Side-chain replacements in a nanobody against a PadR family regulator

The target, a PadR family transcriptional regulator from Nonomuraea: MARGNQALSRFTDVALLVLISLAEGQKHGYRMIGDIEEFSGTSLEPGTLYGALMRLEEDGLIEAVQSVERHSPYRITETGRDALREQLGMLRRIEQAGVSRVV

The starting binder, a nanobody (VHH): QVQLVETGGGLVQAGGSLRLSCAASGNISSIIFMGWFRQAPGKQRELVAAIESSGHTEYADSVKGRFTISRDNTKGSVYLQMNSLKPEDTAVYYCAAVARISPRDAAMYWGRGTQVTVSS

Folding the sequences together gives this model.
């Protein structure tokens, strides 16, 4: 059994990845795993995802959508969008610093 | 704490059917997700089907239309009906659950797995 290169872990800010996924559009919990894997290459286990969803909902960054059907998807709130925007700005500055220094 | 026990695996010819069962015990009221994963020799474990406490279901593309996940709310059991089985479905099938452990945390629990073998 070969293990992959683990010199640096993948980006693991699960809350950020969830907010990005929900900024694209509301969706059910499990649907976020596929979306996150596609855009970030990060494979999330359901336990990690649902823990993040519980924390984000408690903090008011996401919410369950009222639906006539039995299934309630999640959506990002305005507070969540503000938090996402702030974090993306920080990541842009970090990326710029990194690229200029790795030359 | 949640414990999961799978039953219903076995040997079946291609085109046949099997029904897997997963019995949950312990703090089953805290469960928010249950699903079936499978792992074939030399491959990574993959989701097959899932059901959330809301009732929402998801399926891997490779099994859509052939497999159905369902839940018996009175028994805390989850079932996977597998129809039109193919040799490619041969794997160990694991039941998994995610349960709340505090207001802000969840944990994932796994069964020991049951072998499904589909012969041509």
């Amino acid at each position: 059994m070969a293990r992959g290169n683990q010199a640096l872990s993948r980006f693991t800010d699960v809350a950020l990845l969830v907010l990005i996924s929900l900024a694209e559009g509301q969706k059910h919990g499990y649907r976020m795993i596929g979306d996150i894997e596609e855009f970030s290459g990060t494979s999330l286990e359901p336990g990690t995802l649902y823990g993040a969803l519980m924390r984000l909902e408690e903090d008011g960054l996401i919410e369950a959508v009222q639906s006539v059907e039995r299934h309630s998807p999640y959506r990002i709130t305005e507070t969540g969008r503000d938090a996402l925007r702030e974090q993306l700005g920080m990541l842009r500055r970090i990326e710029q610093a990194g690229v200029s220094r790795v030359v | 704490q949640v414990q999961l026990v799978e039953t219903g695996g076995g040997l079946v010819q291609a085109g046949g059917s099997l029904r897997l069962s997963c019995a949950a015990s312990g703090n089953i009221s805290s469960i928010i997700f249950m699903g079936w994963f499978r792992q074939a020799p030399g491959k990574q474990r993959e989701l097959v089907a899932a059901i959330e406490s809301s009732g929402h279901t998801e399926y891997a593309d490779s099994v859509k239309g052939r497999f159905t996940i369902s839940r018996d709310n009175t028994k805390g059991s989850v079932y996977l009906q597998m129809n039109s089985l193919k040799p490619e479905d041969t794997a160990v099938y694991y039941c998994a659950a995610v349960a709340r452990i505090s207001p802000r945390d969840a944990a994932m629990y796994w069964g020991r797995g049951t072998q499904v073998t589909v012969s041509s």

The site on the target takes in helical residues around Y30 and R31, a largely helical stretch from P46 to D59, and the loop residues H28, E45, R70 and H71. The binder meets it with all three CDR loops and part of its framework. Numbering runs sequentially along each chain, without an antibody scheme.

Every structure and binding effect here is computed, and none is measured. Each variant is made from, and compared with, the working design, meaning the best so far. All replacements are in the binder.

1. Does E58W/S102Q push the binder's affinity up or down? Prediction: down. Binder E58, in CDR2, lies against target Y30 and R31, while S102 in CDR3 only grazes target M54. The variant cannot be placed reliably, so its contacts are unknown. Putting a bulky ring in place of an acid beside an arginine may be costly, but either replacement could be responsible.

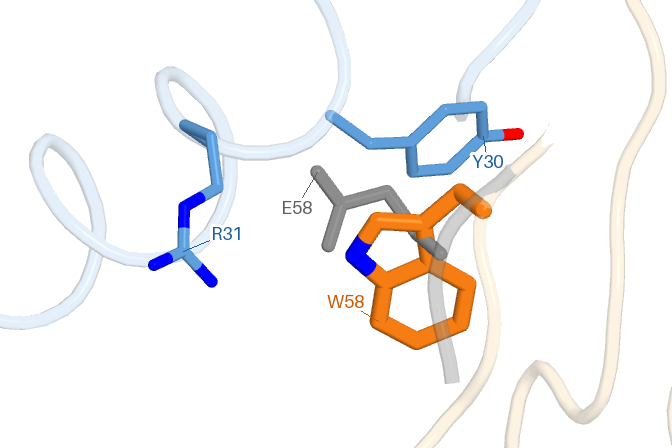
E58W beside target Y30 and R31, with the old side chain gray, the new one orange and target residues blue. Only one of the repeated predictions is pictured each time, with dashes for its possible hydrogen bonds; the discussion ignores those that don't recur across predictions.

2. Does the E52D/P103E variant retain less affinity than the working design? Prediction: yes, far less, and its position on the target is uncertain. Binder E52, in CDR2, hydrogen-bonds to the target's Y30 backbone and to Y50, against which it also rests. Aspartate keeps the charge but may fall short of these partners. Replacing P103, which brushes target M54 and E58, could also loosen CDR3.

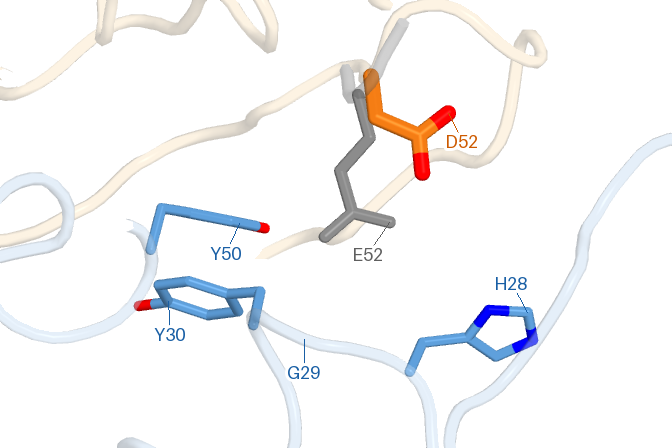
E52D, laid onto the earlier design's pose, with target H28, G29, Y30 and Y50.

3. Suppose M108Q is introduced. What happens to binding? Prediction: it likely improves. The CDR3 methionine simply rests on target P46. Glutamine keeps that contact and adds hydrogen bonds to target E45 and the backbone of G47. An amide of similar length seems to satisfy polar groups that methionine leaves unused. This variant becomes the working design.

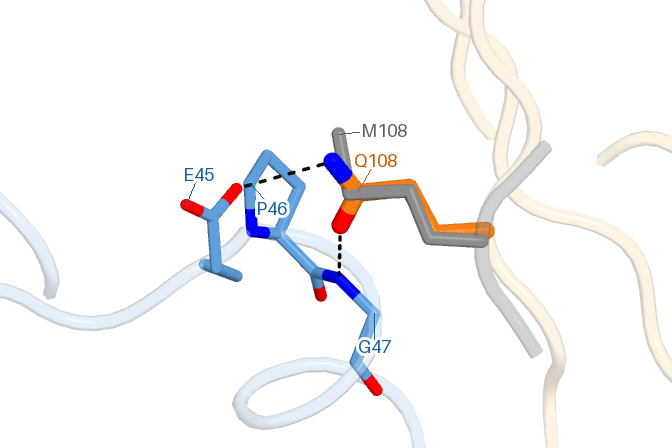
M108Q with target E45, P46 and G47.

4. Which way does F33I move affinity? Prediction: down. The CDR1 phenylalanine spans target Y30, P46 and Y50, whereas isoleucine reaches only the tyrosines. Binder E52 also loses its hydrogen bond and packing with target Y50. Binder A50 and A106 pick up contacts with target Y30 and Y50 respectively, but these apparently cannot make up for the broad, flat ring.

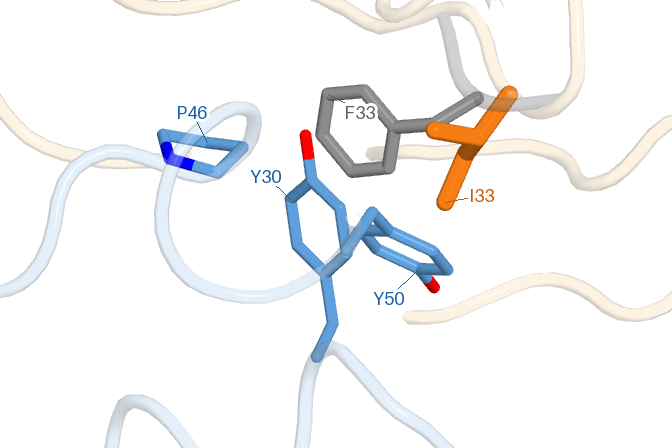
F33I with target Y30, P46 and Y50.

5. Does V98I/P103W hold the target less tightly than the working design? Prediction: yes, much less, with no dependable model of the complex. Binder V98, in CDR3, sits against target P46, G47 and Y50, and P103 skims target M54 and E58. Both side chains grow, so crowding is plausible at either, as is a change in loop shape without the proline.

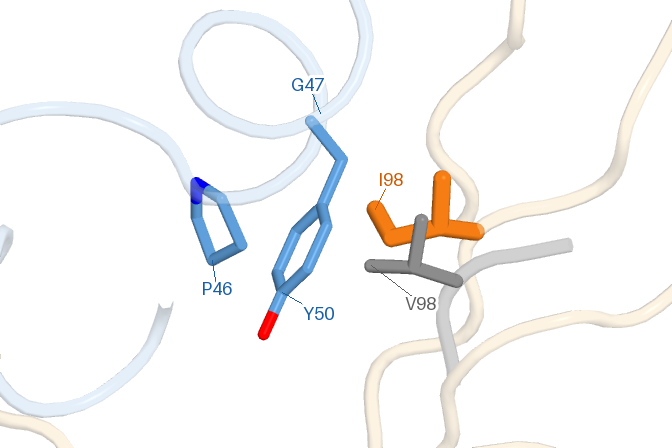
V98I with target P46, G47 and Y50.

6. What would D105L/A106M do to binding? Prediction: it would probably weaken greatly. In CDR3, D105 forms a salt bridge with target R55, and A106 lightly touches target G47, G51 and M54. No clear arrangement emerges for the variant. Leucine cannot keep the bridge, and methionine may be too large so near the helix, but the two effects are not separated here.

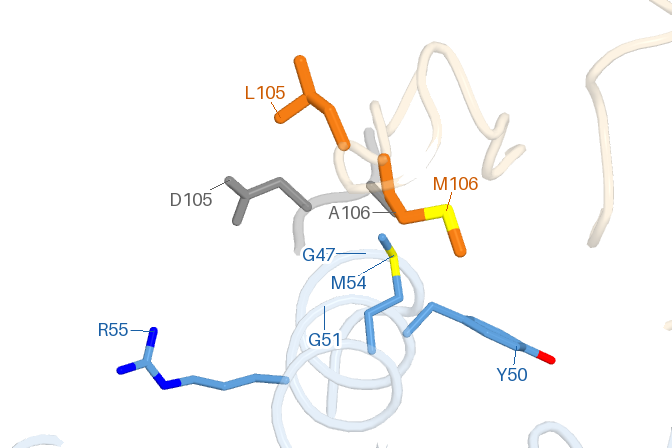
A106M and D105L with target G47, Y50, G51, M54 and R55.

7. Does I32R raise or lower affinity? Prediction: it lowers it. The CDR1 isoleucine leans on target Y50. Arginine gives up that contact and hydrogen-bonds to target Y74 instead. Nonpolar cover for the Y50 ring seems to be worth more than the new bond, which must compete with water.

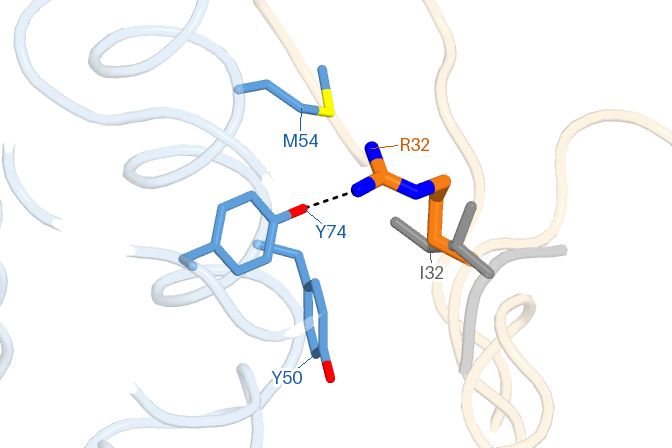
I32R with target Y50, M54 and Y74.

8. Is S54R/A106I a weaker binder than the working design? Prediction: yes, far weaker, and it cannot be positioned with confidence. Binder S54, in CDR2, has no lasting target contact, while A106 faces target G47, G51 and M54. Glycines let a partner come close to a helix backbone, so a branched isoleucine may not fit. The added arginine could also contribute.

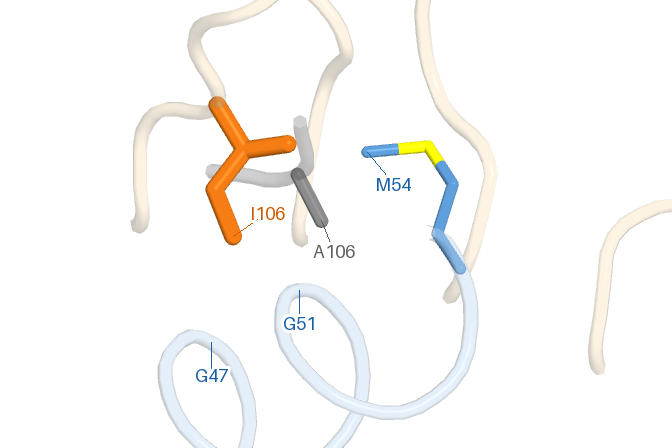
A106I with target G47, G51 and M54.

9. Suppose the binder receives Q108Y. How does binding respond? Prediction: it probably weakens sharply, and the bound arrangement becomes uncertain. Glutamine lies on target P46 and hydrogen-bonds to target E45 and the G47 backbone. Tyrosine has a polar tip too, but on a large, rigid ring. Since methionine is also accommodated here, the position appears to need a slender, flexible side chain.

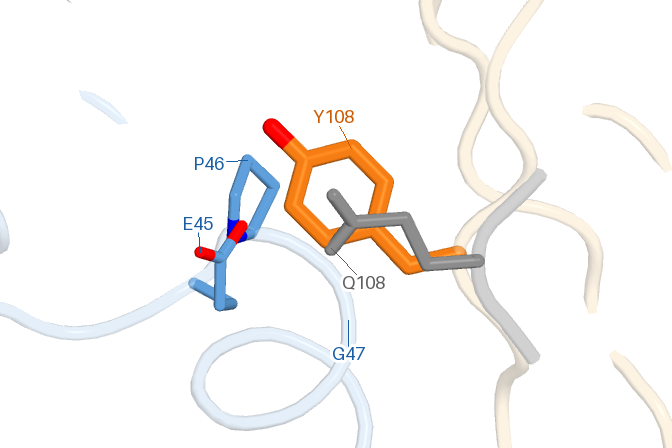
Q108Y, laid onto the earlier design's pose, with target E45, P46 and G47.

10. Does E58D/Y59H send affinity up or down? Prediction: up. In the working design, binder E58 touches target Y30 and R31 and forms a salt bridge with R31, and aspartate preserves all of this. Its CDR2 neighbour Y59 has no stable contact, but H59 hydrogen-bonds through its backbone to target R31. Elsewhere, binder A50 gains target Y30, while binder F33 loses Y30 and binder V98 loses target Y50. CDR2 may be settling differently, though neither replacement can take sole credit. Both enter the working design.

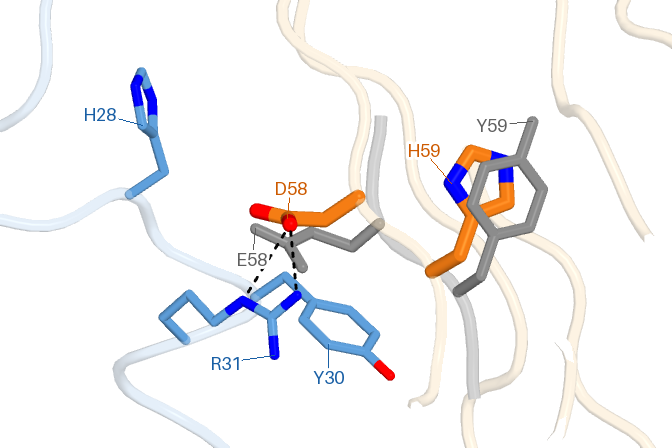
E58D and Y59H with target H28, Y30 and R31.

11. Does F33V/R100W keep less affinity than the working design? Prediction: yes, far less, with no trustworthy placement. Binder F33 now covers target P46 and Y50, and R100 in CDR3 lies along target M54. Valine is smaller even than the isoleucine of variant 4 and may leave a gap, although the bulky tryptophan could do harm of its own.

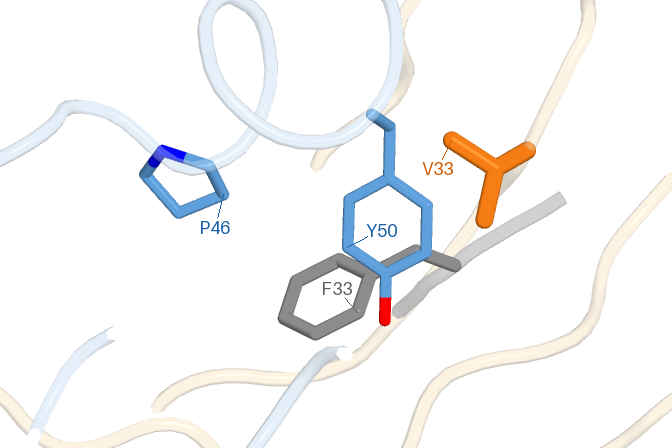
F33V with target P46 and Y50.

12. If H59W/R104H is introduced, what becomes of binding? Prediction: it probably falls steeply, and the model settles on no reliable complex. Binder R104, in CDR3, forms salt bridges with target E58 and D59, rests against target R55 and E58, and makes a backbone hydrogen bond with R55. Histidine is shorter and mostly uncharged, so it is unlikely to do all this. Tryptophan may also disturb the backbone bond from binder H59 to target R31.

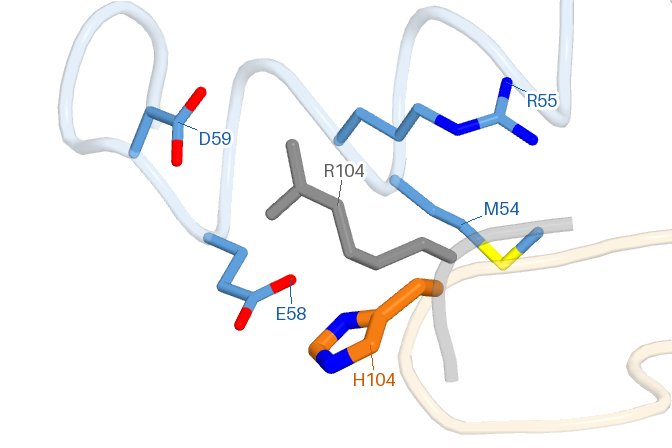
R104H with target M54, R55, E58 and D59.

13. In which direction does E52K shift affinity? Prediction: far down. Binder E52 now hydrogen-bonds to target H28, Y50 and the G29 backbone, and lies against Y50. The variant finds no convincing position. Lysine reverses the charge and offers a hydrogen-bond donor where the target seems to need an acceptor.

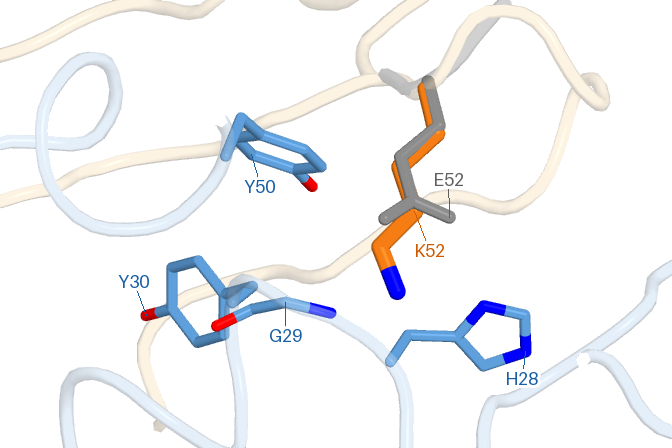
E52K, laid onto the earlier design's pose, with target H28, G29, Y30 and Y50.

14. Does I32M/R104K bind less well than the working design? Prediction: yes. Methionine keeps the contact with target Y50 and adds target M54. Lysine keeps the backbone bond with target R55 and still touches target E58, but loses the packing on R55 and the salt bridges to target E58 and D59. Binder V98 regains contact with target Y50 as binder E52 stops resting on it. The lost bridges are a likely cause, suggesting that arginine's reach and broad tip matter beyond its charge, though I32M is not tested alone.

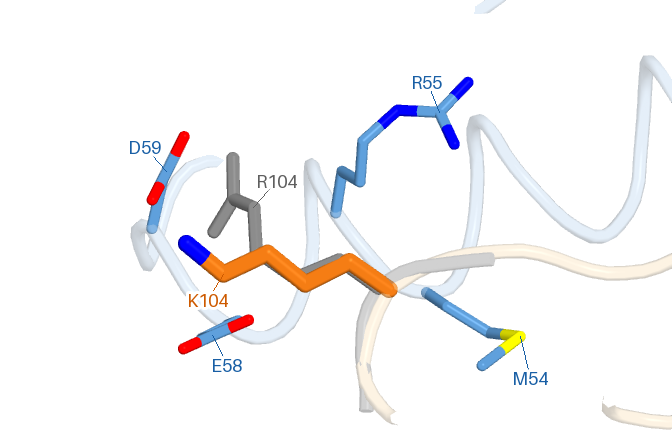
R104K with target M54, R55, E58 and D59.

15. Suppose E52N is made. What follows for binding? Prediction: it probably weakens greatly, leaving the binder's placement in doubt. Asparagine can accept hydrogen bonds, but it is neutral and shorter than the glutamate that links target H28, G29 and Y50. Together with the aspartate and lysine variants, this suggests a need for both length and negative charge.

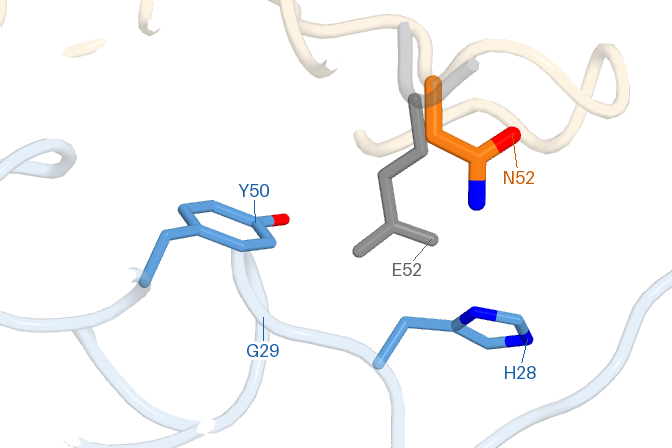
E52N, laid onto the earlier design's pose, with target H28, G29 and Y50.

16. Does D105G/A106P move affinity up or down? Prediction: far down, with no credible bound structure. Glycine removes the salt bridge to target R55 and frees the backbone. Proline, opposite target G47, G51 and M54, restricts the backbone and removes its NH. Either could reshape CDR3.

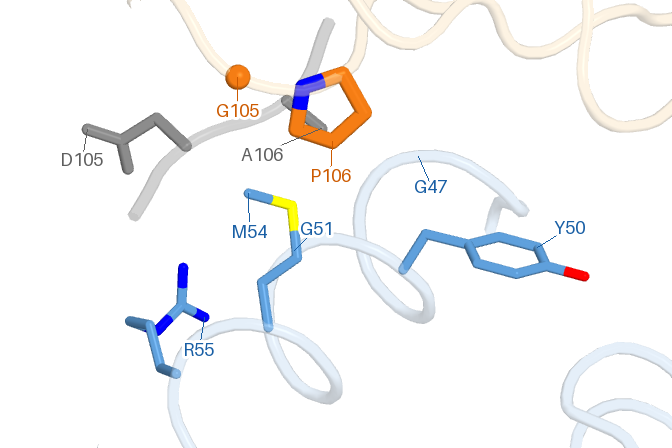
A106P and D105G with target G47, Y50, G51, M54 and R55.

17. Does S102I/A106V retain less affinity than the working design? Prediction: yes, much less. Isoleucine loses serine's faint contact with target M54, while valine presses on target G47, G51 and M54, which alanine only grazes. The contacts alone do not explain so large a drop. Crowding at binder position 106 would fit the methionine, isoleucine and proline variants too, but each has a second replacement.

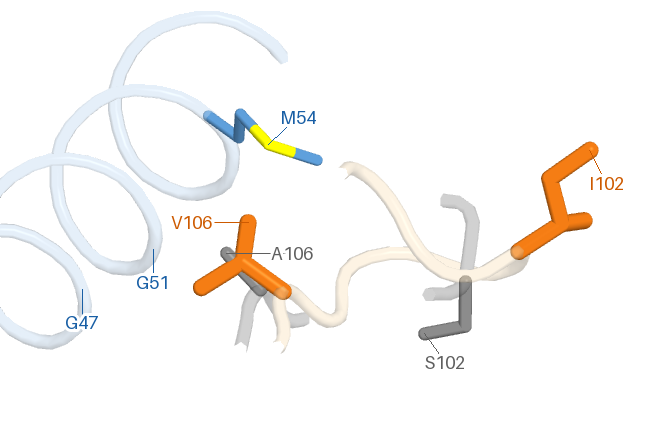
A106V and S102I with target G47, G51 and M54.

18. What would happen to binding with H56Y/D105R? Prediction: it would likely improve. In CDR2, tyrosine rests against target H28 and H71 as histidine does, but lacks the hydrogen bond to H28 and the backbone bond with H71. R105 gives up the salt bridge with target R55 and merely brushes target M54. These losses leave the gain unexplained, and it cannot be assigned to either replacement. The bridge is evidently dispensable here, which shifts suspicion toward position 106 in variants 6 and 16. Both replacements join the working design.

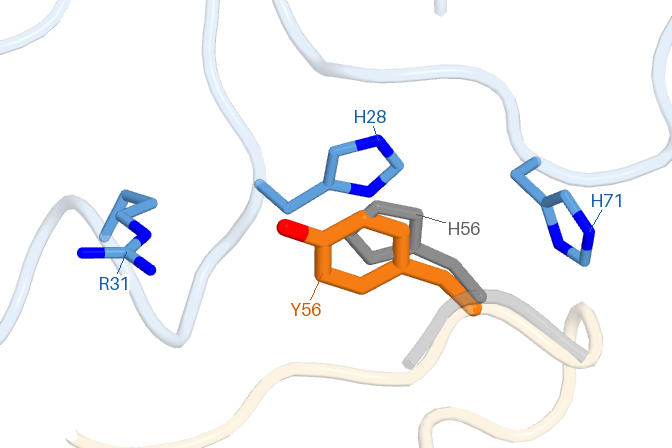
H56Y with target H28, R31 and H71.

19. Does G55R/R104H push affinity up or down? Prediction: down. Binder G55, in CDR2, skims target H71, and the arginine replacing it skims target E69 instead. H104 still touches target E58 but loses the salt bridges to target E58 and D59 and all contact with target R55. That loss is the likelier cause, in keeping with variants 12 and 14, though G55R may share the blame.

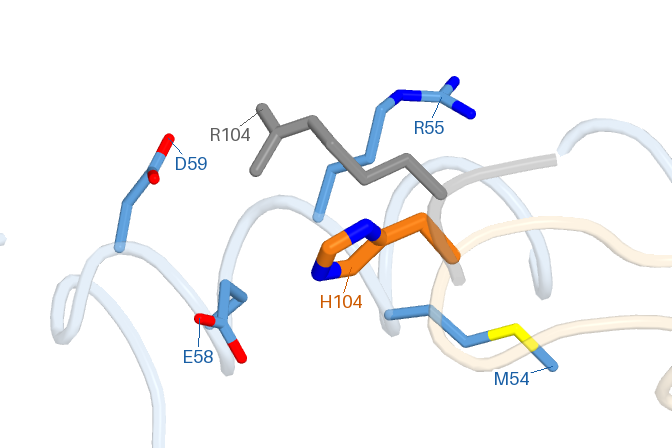
R104H with target M54, R55, E58 and D59.

The best design is variant 18, which carries H56Y/E58D/Y59H/D105R/M108Q. It is predicted to bind far better than the start, and its interface is modelled with confidence.

Its sequence: QVQLVETGGGLVQAGGSLRLSCAASGNISSIIFMGWFRQAPGKQRELVAAIESSGYTDHADSVKGRFTISRDNTKGSVYLQMNSLKPEDTAVYYCAAVARISPRRAAQYWGRGTQVTVSS

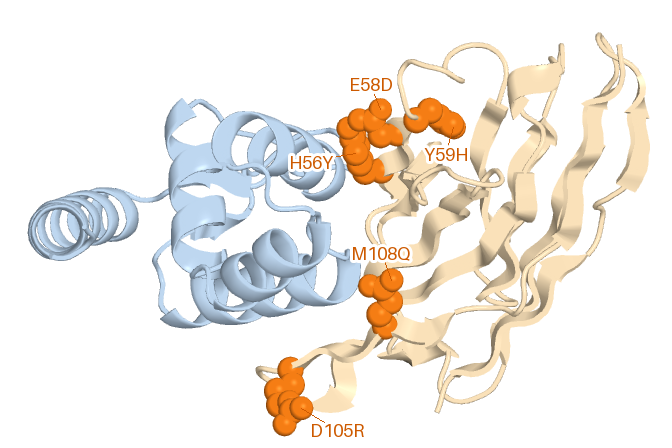
The whole final complex, with the target pale blue, the binder pale orange and side chains that differ from the start as orange spheres.

Around target P46 and Y50, the predictions favor a nonpolar surface made of an aromatic ring at binder position 33 and aliphatic side chains at I32 and V98, with framework F37 also on P46. Binder L47 and A50 cover target Y30, binder Y56 meets target H28 and H71, and binder R100 lies along target M54.

The favored polar groups are specific. Binder position 52 calls for glutamate to link target H28, G29 and Y50. Position 108 does best with glutamine, which reaches target E45 and the G47 backbone, while framework R45 forms a salt bridge with the same E45. An acid at binder position 58 pairs with target R31, and arginine at position 104 engages target E58 and D59, although the evidence for both comes from paired replacements. Binder position 105 need not be acidic.

The predictions argue against shrinking F33, putting arginine at 32, shortening or reversing the charge of E52, or placing a bulky ring at 108. More tentatively, they favor keeping R104 over lysine or histidine, and keeping A106 small where it faces the glycines of the target helix.